Interviewer: Which surface of the target does this nanobody cover?

Designer: The target is a zinc- or iron-chelating domain protein from Candidatus Micrarchaeota. The nanobody lies across exposed strands rich in oily and aromatic side chains. Beside them are a loop carrying charged residues and a helix that adds more oily surface. Everything here, from the structures to the binding effects, is computed; nothing has been measured.

Interviewer: Here are the two chains, each numbered sequentially from its first residue.
Target: MGSCLQSGKCCTSFGVCVTPFDLLRISKAIGLKPEDIVQFIPEPPNRERTEPAVIVDTGKFLMVLKWKKELICMFYSGSGCNIYEDRPMLCRTYPFCLKNGKFSEMKSRVCPSSWIPEAMEKKQYLADLKQYEKEVMAYRLMVEKWNGKGGGSFIGFLKYSIKEAKKLSKLF
Starting nanobody: EVQLVESGGGQVETGGSLRLSCQASGSTFDDLLLAWFRQRPGKEREFVATISPRGSYITYGSSVKGRFTISRDNAKSTVYLQMNSLKPEDTAVYYCYASRGVTPSWGQGTQVTVSS

Predicted starting complex, target first:
Amino acid sequence: MGSCLQSGKCCTSFGVCVTPFDLLRISKAIGLKPEDIVQFIPEPPNRERTEPAVIVDTGKFLMVLKWKKELICMFYSGSGCNIYEDRPMLCRTYPFCLKNGKFSEMKSRVCPSSWIPEAMEKKQYLADLKQYEKEVMAYRLMVEKWNGKGGGSFIGFLKYSIKEAKKLSKLF
Amino acid sequence: EVQLVESGGGQVETGGSLRLSCQASGSTFDDLLLAWFRQRPGKEREFVATISPRGSYITYGSSVKGRFTISRDNAKSTVYLQMNSLKPEDTAVYYCYASRGVTPSWGQGTQVTVSS
């Protein structure tokens, strides 16, 4: 009954960026290790994303969910998301965003245009958007520190960022 | 573990073309995300192009978009970089890159020199 129609279009249209906070929730929910649910893809040149690029092996990469088939998220079943209740914050909030602290819509959305949240669902989207903003801000700081030291390996970054996210999750 | 060997580098004049090849061995090729990076003299290694396992996700660095084309032949376990309209600033060591999830592999690099 949620506001999301579970069309699957966002699950099959692009790489789903995640933070280590997302990975902690997903790993806890389904028992897979973070390294079994993520991949790193080279940063595209026209980056308009909220999630930062990570320096790994002297290149810049985005941390995204693995695909089970090209561009198809590993958790997409063909009729919905296998981890719907534990989706990354990007997935919980898409296609909505905060602009200057206010509820807004992303300019380029793949969701059906006729879908909009009702008042009660909008309250939940706002709560999720505020949490997403907090987690992305913390993630930006982690990445800035990592990149400032010259980066490292994918596994090194993953271990570092998960450790930091565990510490910060206790304060949230 | 996948092993990557680049070839096709060399010296070419401005405006010329080269085709780089990278042969993979030691592991299944069809599930690898493949890329080319380069390191120009005195610069850090930079992204050039990437191609997903089935070829449906392709991106290029802004300085090479429109001039370079990445492709793959899964039957031959080979990724290619066709470089056209070469400029002196394309002079670099070009590195083949492959990854499976969080496991990267790099080639040894091949030198491309573009003379004016």
The first step makes two changes, L33F and S99D. What do the old residues do?

Designer: The binder's L33, in CDR1, packs against the target's I41 and P42. Its S99, in CDR3, only grazes the target's F40 and F154. With both changes, the nanobody is expected to be a weaker binder, so the starting design remains the parent sequence. The model does not settle on a reliable placement for either new side chain. One possible reason is that D99 brings a negative charge towards two oily phenylalanines, but the pair does not show which change matters.

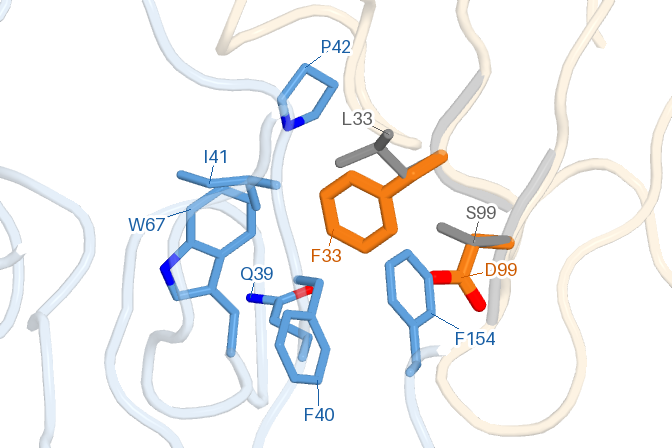
Binder changes L33F and S99D laid onto the earlier design's pose, with old side chains in gray, new ones in orange, and target residues including I41, P42, F40 and F154 in blue. Here and below, any dashes link polar atoms that lie close in one sampled model; the text follows the consensus of the predictions, so the two can differ.

Interviewer: The next step pairs S52G in CDR2 with V102I in CDR3. What is there beforehand?

Designer: Binder S52 hydrogen-bonds to the target's E70 through its side chain, while V102 packs on F40 and I155. The pair is predicted to bind more tightly, and it becomes the parent sequence. G52 gives up the hydrogen bond and hardly meets E70. I102 keeps its two contacts and adds the target's V38, while binder P53 and Y57 gain contacts with E70. The longer isoleucine probably fills the oily patch better, but the step cannot divide the credit.

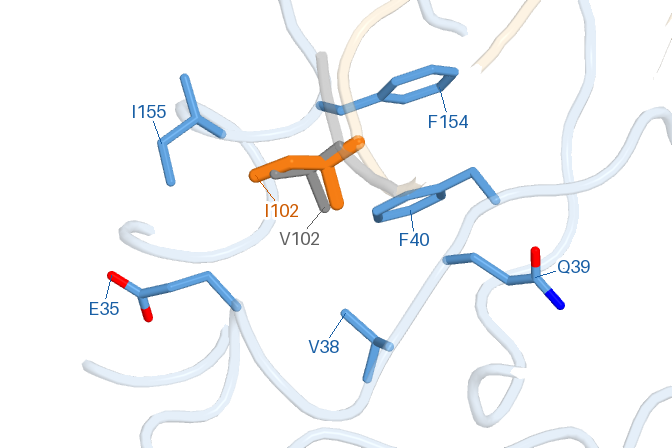
Binder change V102I beside target residues V38, F40 and I155.

Interviewer: Now T50V and Y57R, both in CDR2. What might they disturb?

Designer: T50 lies at the edge of the target's P42 and makes little contact. Y57 is busier: its ring packs on W67, E70 and L71, and its backbone hydrogen-bonds to E70. This double change is expected to be a far weaker binder, so it is dropped. Neither new side chain has a dependable modelled position. Losing the tyrosine's aromatic ring is a likely cause, though T50V is not separated from it here.

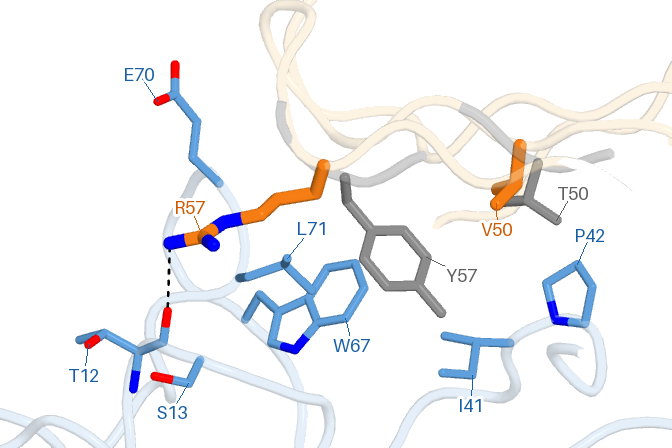
Binder changes T50V and Y57R near target residues P42, W67, E70 and L71.

Interviewer: What about S56W, a single change in CDR2?

Designer: S56 hydrogen-bonds to the target's E70 through both its backbone and its side chain. Replacing it gives a design predicted to bind far more tightly, which is carried forward as the parent sequence. W56 keeps the backbone hydrogen bond, loses the side-chain one, and packs across the target's K69 and E70. The broad aromatic side chain probably covers more surface than serine can, more than repaying the lost bond.

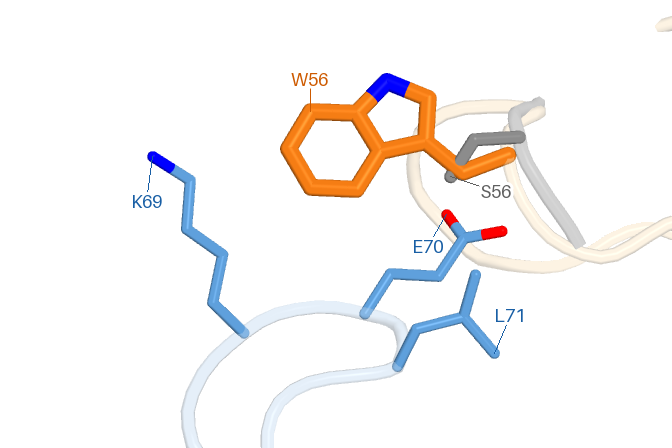
Binder change S56W beside target residues K69, E70 and L71.

Interviewer: The following step returns to position 57 with Y57D alone. What is at stake?

Designer: The same contacts as before: the ring against the target's W67, E70 and L71, plus the backbone hydrogen bond to E70. The prediction is much weaker binding, and the parent sequence stays. D57 has no trustworthy position in the model, so its contacts cannot be read. Aspartate is small and has no ring, which probably leaves this part of the target poorly covered.

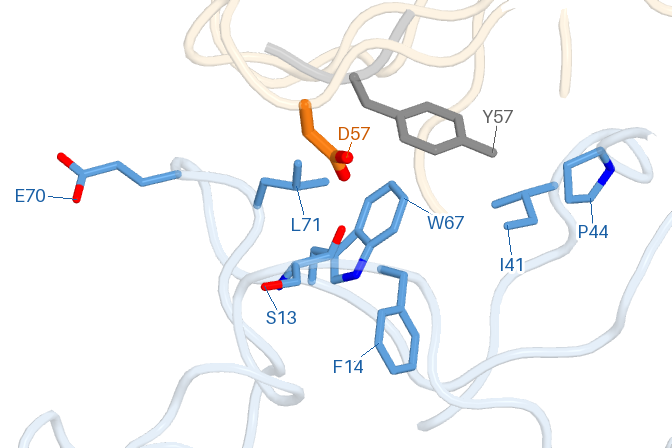
Binder change Y57D near target residues W67, E70 and L71.

Interviewer: In CDR3, how does Y97W fare?

Designer: Y97 packs on the target's F61. With tryptophan there, predicted binding is essentially unchanged, and the parent sequence is kept. W97 still packs on F61 and also reaches P42 and F154. The added contacts do not translate into a predicted gain; one aromatic residue seems to stand in for another.

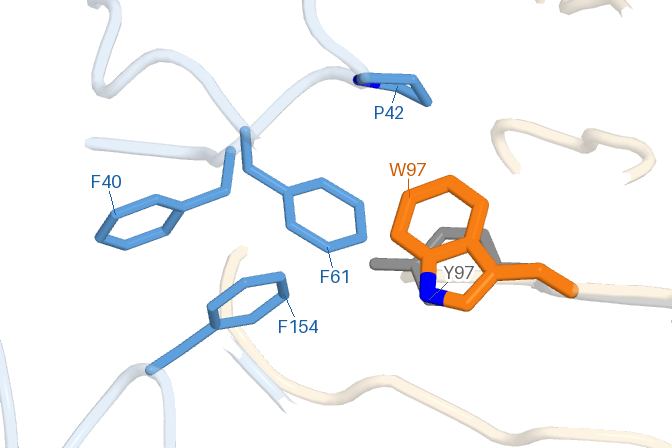
Binder change Y97W near target residues P42, F61 and F154.

Interviewer: And Y97F at the same position?

Designer: This removes only the hydroxyl from the ring that packs on F61. It, too, is predicted to bind about as tightly as the parent sequence, which stays in place. F97 packs on the target's F61 and F154. The tyrosine hydroxyl makes no listed hydrogen bond to the target, so its loss probably costs little.

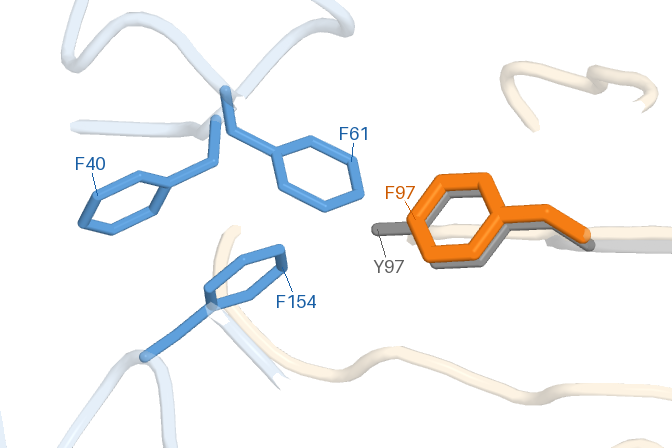
Binder change Y97F near target residues F61 and F154.

Interviewer: R54L takes a positive charge out of CDR2. What does R54 touch?

Designer: It packs on the target's K69 and E70, sits close to the like charge of K69, and hydrogen-bonds to E70 through its backbone. No real difference in binding is expected, so the change is not adopted. L54 retains the packing and the backbone hydrogen bond. That continuity may explain the level result, with no clear benefit from removing the nearby like charges.

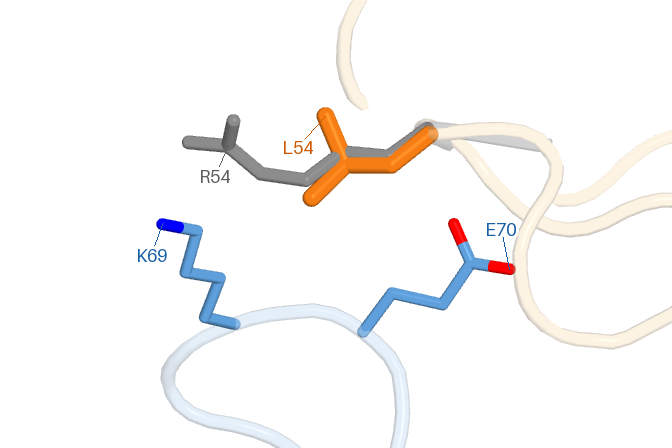
Binder change R54L beside target residues K69 and E70.

Interviewer: Next door is G55Q. What does the glycine contribute?

Designer: G55 makes a backbone hydrogen bond to the target's E70. The glutamine version is expected to be a far weaker binder, and the parent sequence holds. Yet Q55 still makes that hydrogen bond, so the contacts do not explain the drop. Glutamine's extra bulk may be hard to fit in this loop, but that is only a guess.

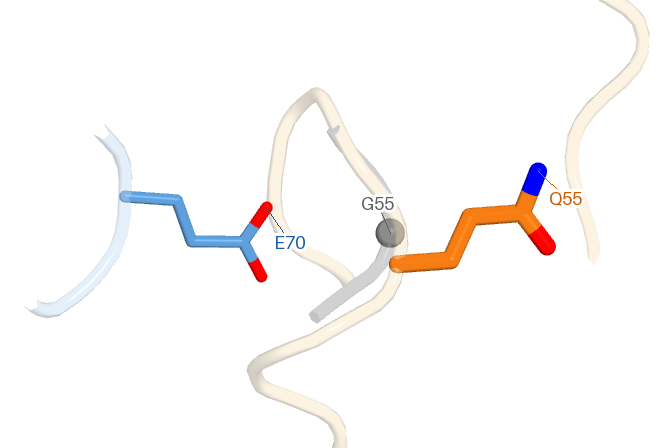
Binder change G55Q beside target residue E70.

Interviewer: Another step combines Y97F with P104Y, both in CDR3. What do the old residues touch?

Designer: Y97 packs on the target's F61, and P104 on F154. Together the changes are predicted to bind more tightly, and they enter the parent sequence. F97 packs on F61 and F154, while Y104 spreads over V56, S153 and F154. Binder R45 gains a backbone hydrogen bond to the target's T58, though I102 loses V38. Since Y97F alone makes no real difference, the gain probably depends on P104Y, whose larger aromatic side chain reaches more of the target.

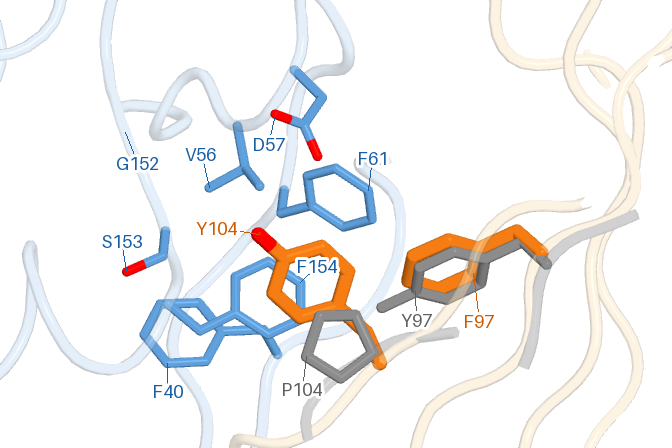
Binder changes Y97F and P104Y near target residues V56, F61, S153 and F154.

Interviewer: Y57P puts proline where the CDR2 tyrosine sits. What follows?

Designer: Y57 still packs on the target's W67, E70 and L71 and hydrogen-bonds to E70 through its backbone. With proline, the nanobody is expected to be a weaker binder, and the change is left out. P57 holds no steady contact with the target. Nearby, binder P53 loses its packing on E70, and R54 and G55 lose their backbone hydrogen bonds to it. Loss of the aromatic ring is again a likely factor.

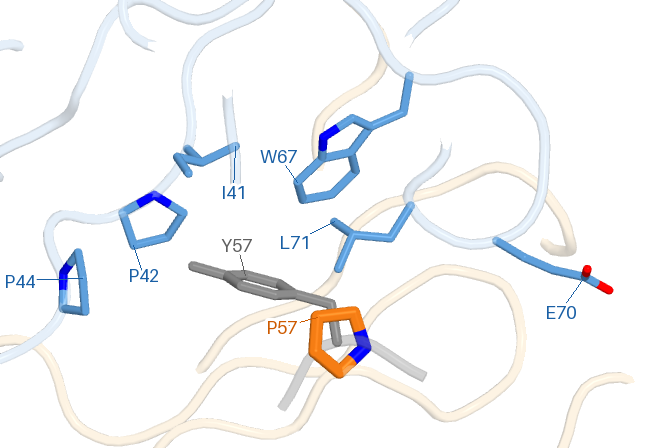
Binder change Y57P near target residues W67, E70 and L71.

Interviewer: I102V shortens a CDR3 side chain. Does that matter?

Designer: I102 packs on the target's F40 and I155. Predicted binding stays about level, so the parent sequence keeps isoleucine. V102 packs on F40 and E35 instead. Both side chains are oily, which probably suits F40 either way.

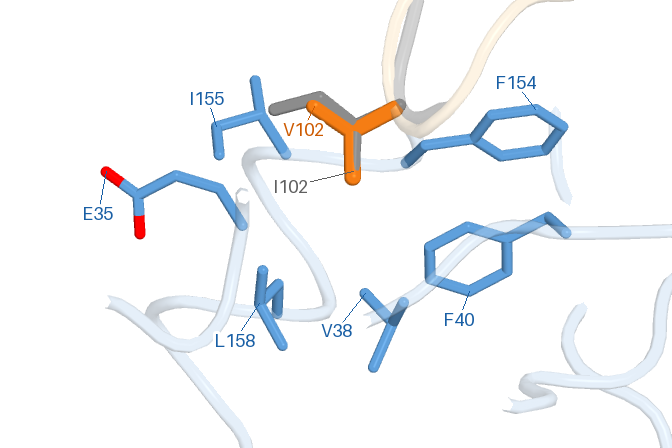
Binder change I102V near target residues E35, F40 and I155.

Interviewer: What if T50V is joined by I102Y?

Designer: T50 barely meets the target's P42, and I102 packs on F40 and I155. The combination is predicted to bind about as tightly as before, and it is not carried forward. V50 now packs on P42, Y102 packs on E35 and I155, and binder L33 loses P42. These gains and losses may offset each other, but the two effects are not separated.

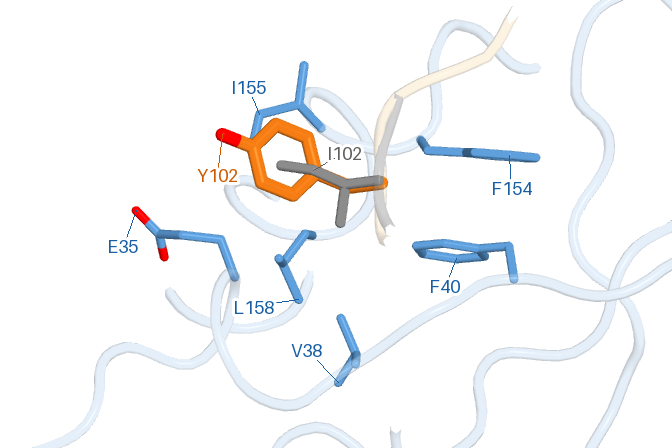
Binder change I102Y near target residues E35, F40 and I155.

Interviewer: And I102L on its own?

Designer: It starts from the same contacts, F40 and I155 on the target. Little change in binding is expected, and isoleucine remains. L102 packs on E35 and F40. Keeping an oily side chain here probably matters more than its exact shape.

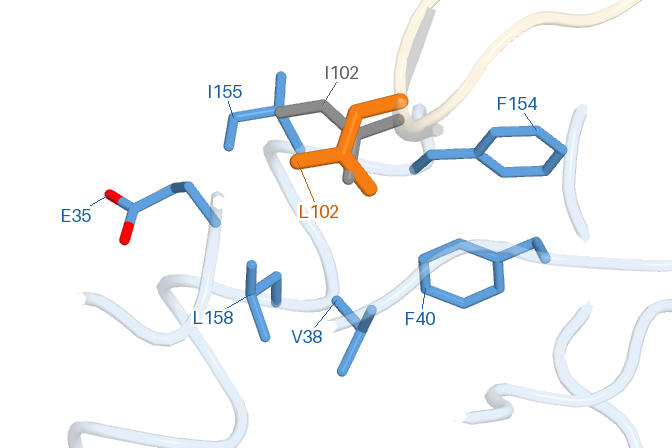
Binder change I102L near target residues E35, F40 and I155.

Interviewer: T50S is a small trim in CDR2. What does it do?

Designer: T50 only brushes the target's P42. The serine version is predicted to bind about equally well, so the parent sequence stands. S50 brushes P42 in the same way, and so slight a contact probably has little to lose.

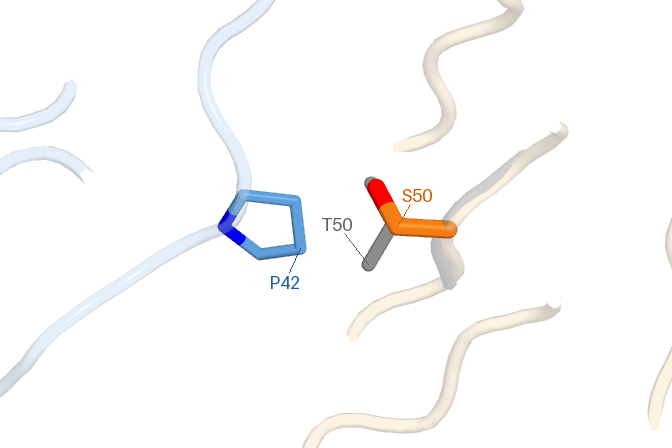
Binder change T50S beside target residue P42.

Interviewer: L33Y enlarges a CDR1 side chain. What does the leucine hold?

Designer: L33 packs on the target's I41 and P42. Exchanging it leaves predicted binding about where it is, and leucine is retained. Y33 packs on W67 and E70 instead, so new contacts probably make up for the lost ones.

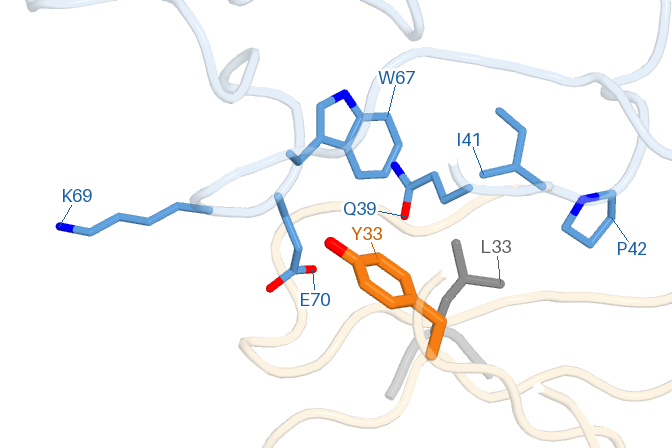
Binder change L33Y near target residues I41, P42, W67 and E70.

Interviewer: Then A35W in CDR1 comes with Y57V in CDR2. What is being replaced?

Designer: A35 barely reaches the target's P42, whereas Y57 has its packing on W67, E70 and L71 and its backbone hydrogen bond to E70. This pair is expected to be a much weaker binder, so the parent sequence survives. Neither W35 nor V57 is placed reliably. Loss of the tyrosine ring probably contributes, but the bulky W35 could also do harm.

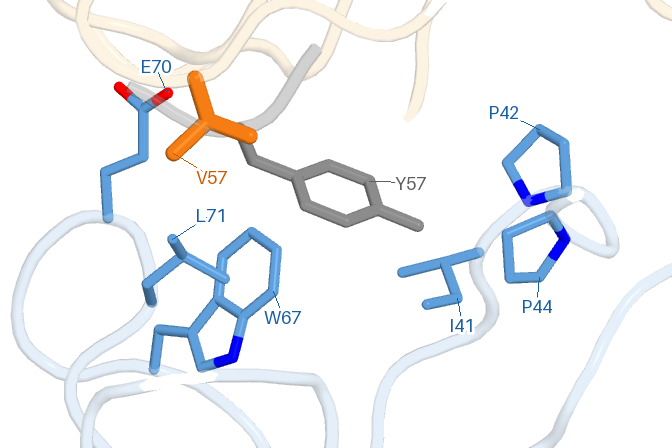
Binder change Y57V near target residues W67, E70 and L71.

Interviewer: Which design is the overall best?

Designer: It is the parent sequence from the Y97F and P104Y step. It carries S52G, S56W, Y97F, V102I and P104Y, and is predicted to bind far more tightly than the starting design.
Final nanobody: EVQLVESGGGQVETGGSLRLSCQASGSTFDDLLLAWFRQRPGKEREFVATIGPRGWYITYGSSVKGRFTISRDNAKSTVYLQMNSLKPEDTAVYYCFASRGITYSWGQGTQVTVSS

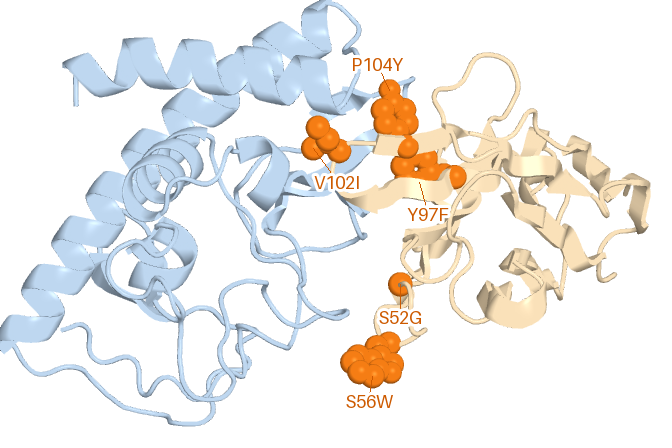
The whole final complex, with the target in pale blue, the binder in pale orange, and the side chains that differ from the start as orange spheres.

Interviewer: So what does this target want from a binder?

Designer: The predictions favor a CDR2 that grips the target's K69 and E70 beside W67 and L71. Binder position 56 favors a broad aromatic, with tryptophan well ahead of serine. Position 57 favors tyrosine: aspartate and proline each weaken predicted binding alone, and arginine and valine do so in pairs. Glycine is the safer choice at 55, while 54 accepts arginine or leucine.

In CDR3, the target's F40, F61, F154 and I155 call for oily or aromatic partners. Position 97 takes tyrosine, phenylalanine or tryptophan about equally. Position 102 tolerates valine, isoleucine or leucine, and also tyrosine when paired with T50V. Tyrosine at 104 looks helpful, though it is tested only with Y97F.

Position 50 matters little, and 33 accepts leucine or tyrosine. The value of S52G remains unresolved. What to avoid, then, is losing the tyrosine at 57 or adding bulk at 55. An acid at 99 is also a doubtful choice, though it is tested only alongside L33F.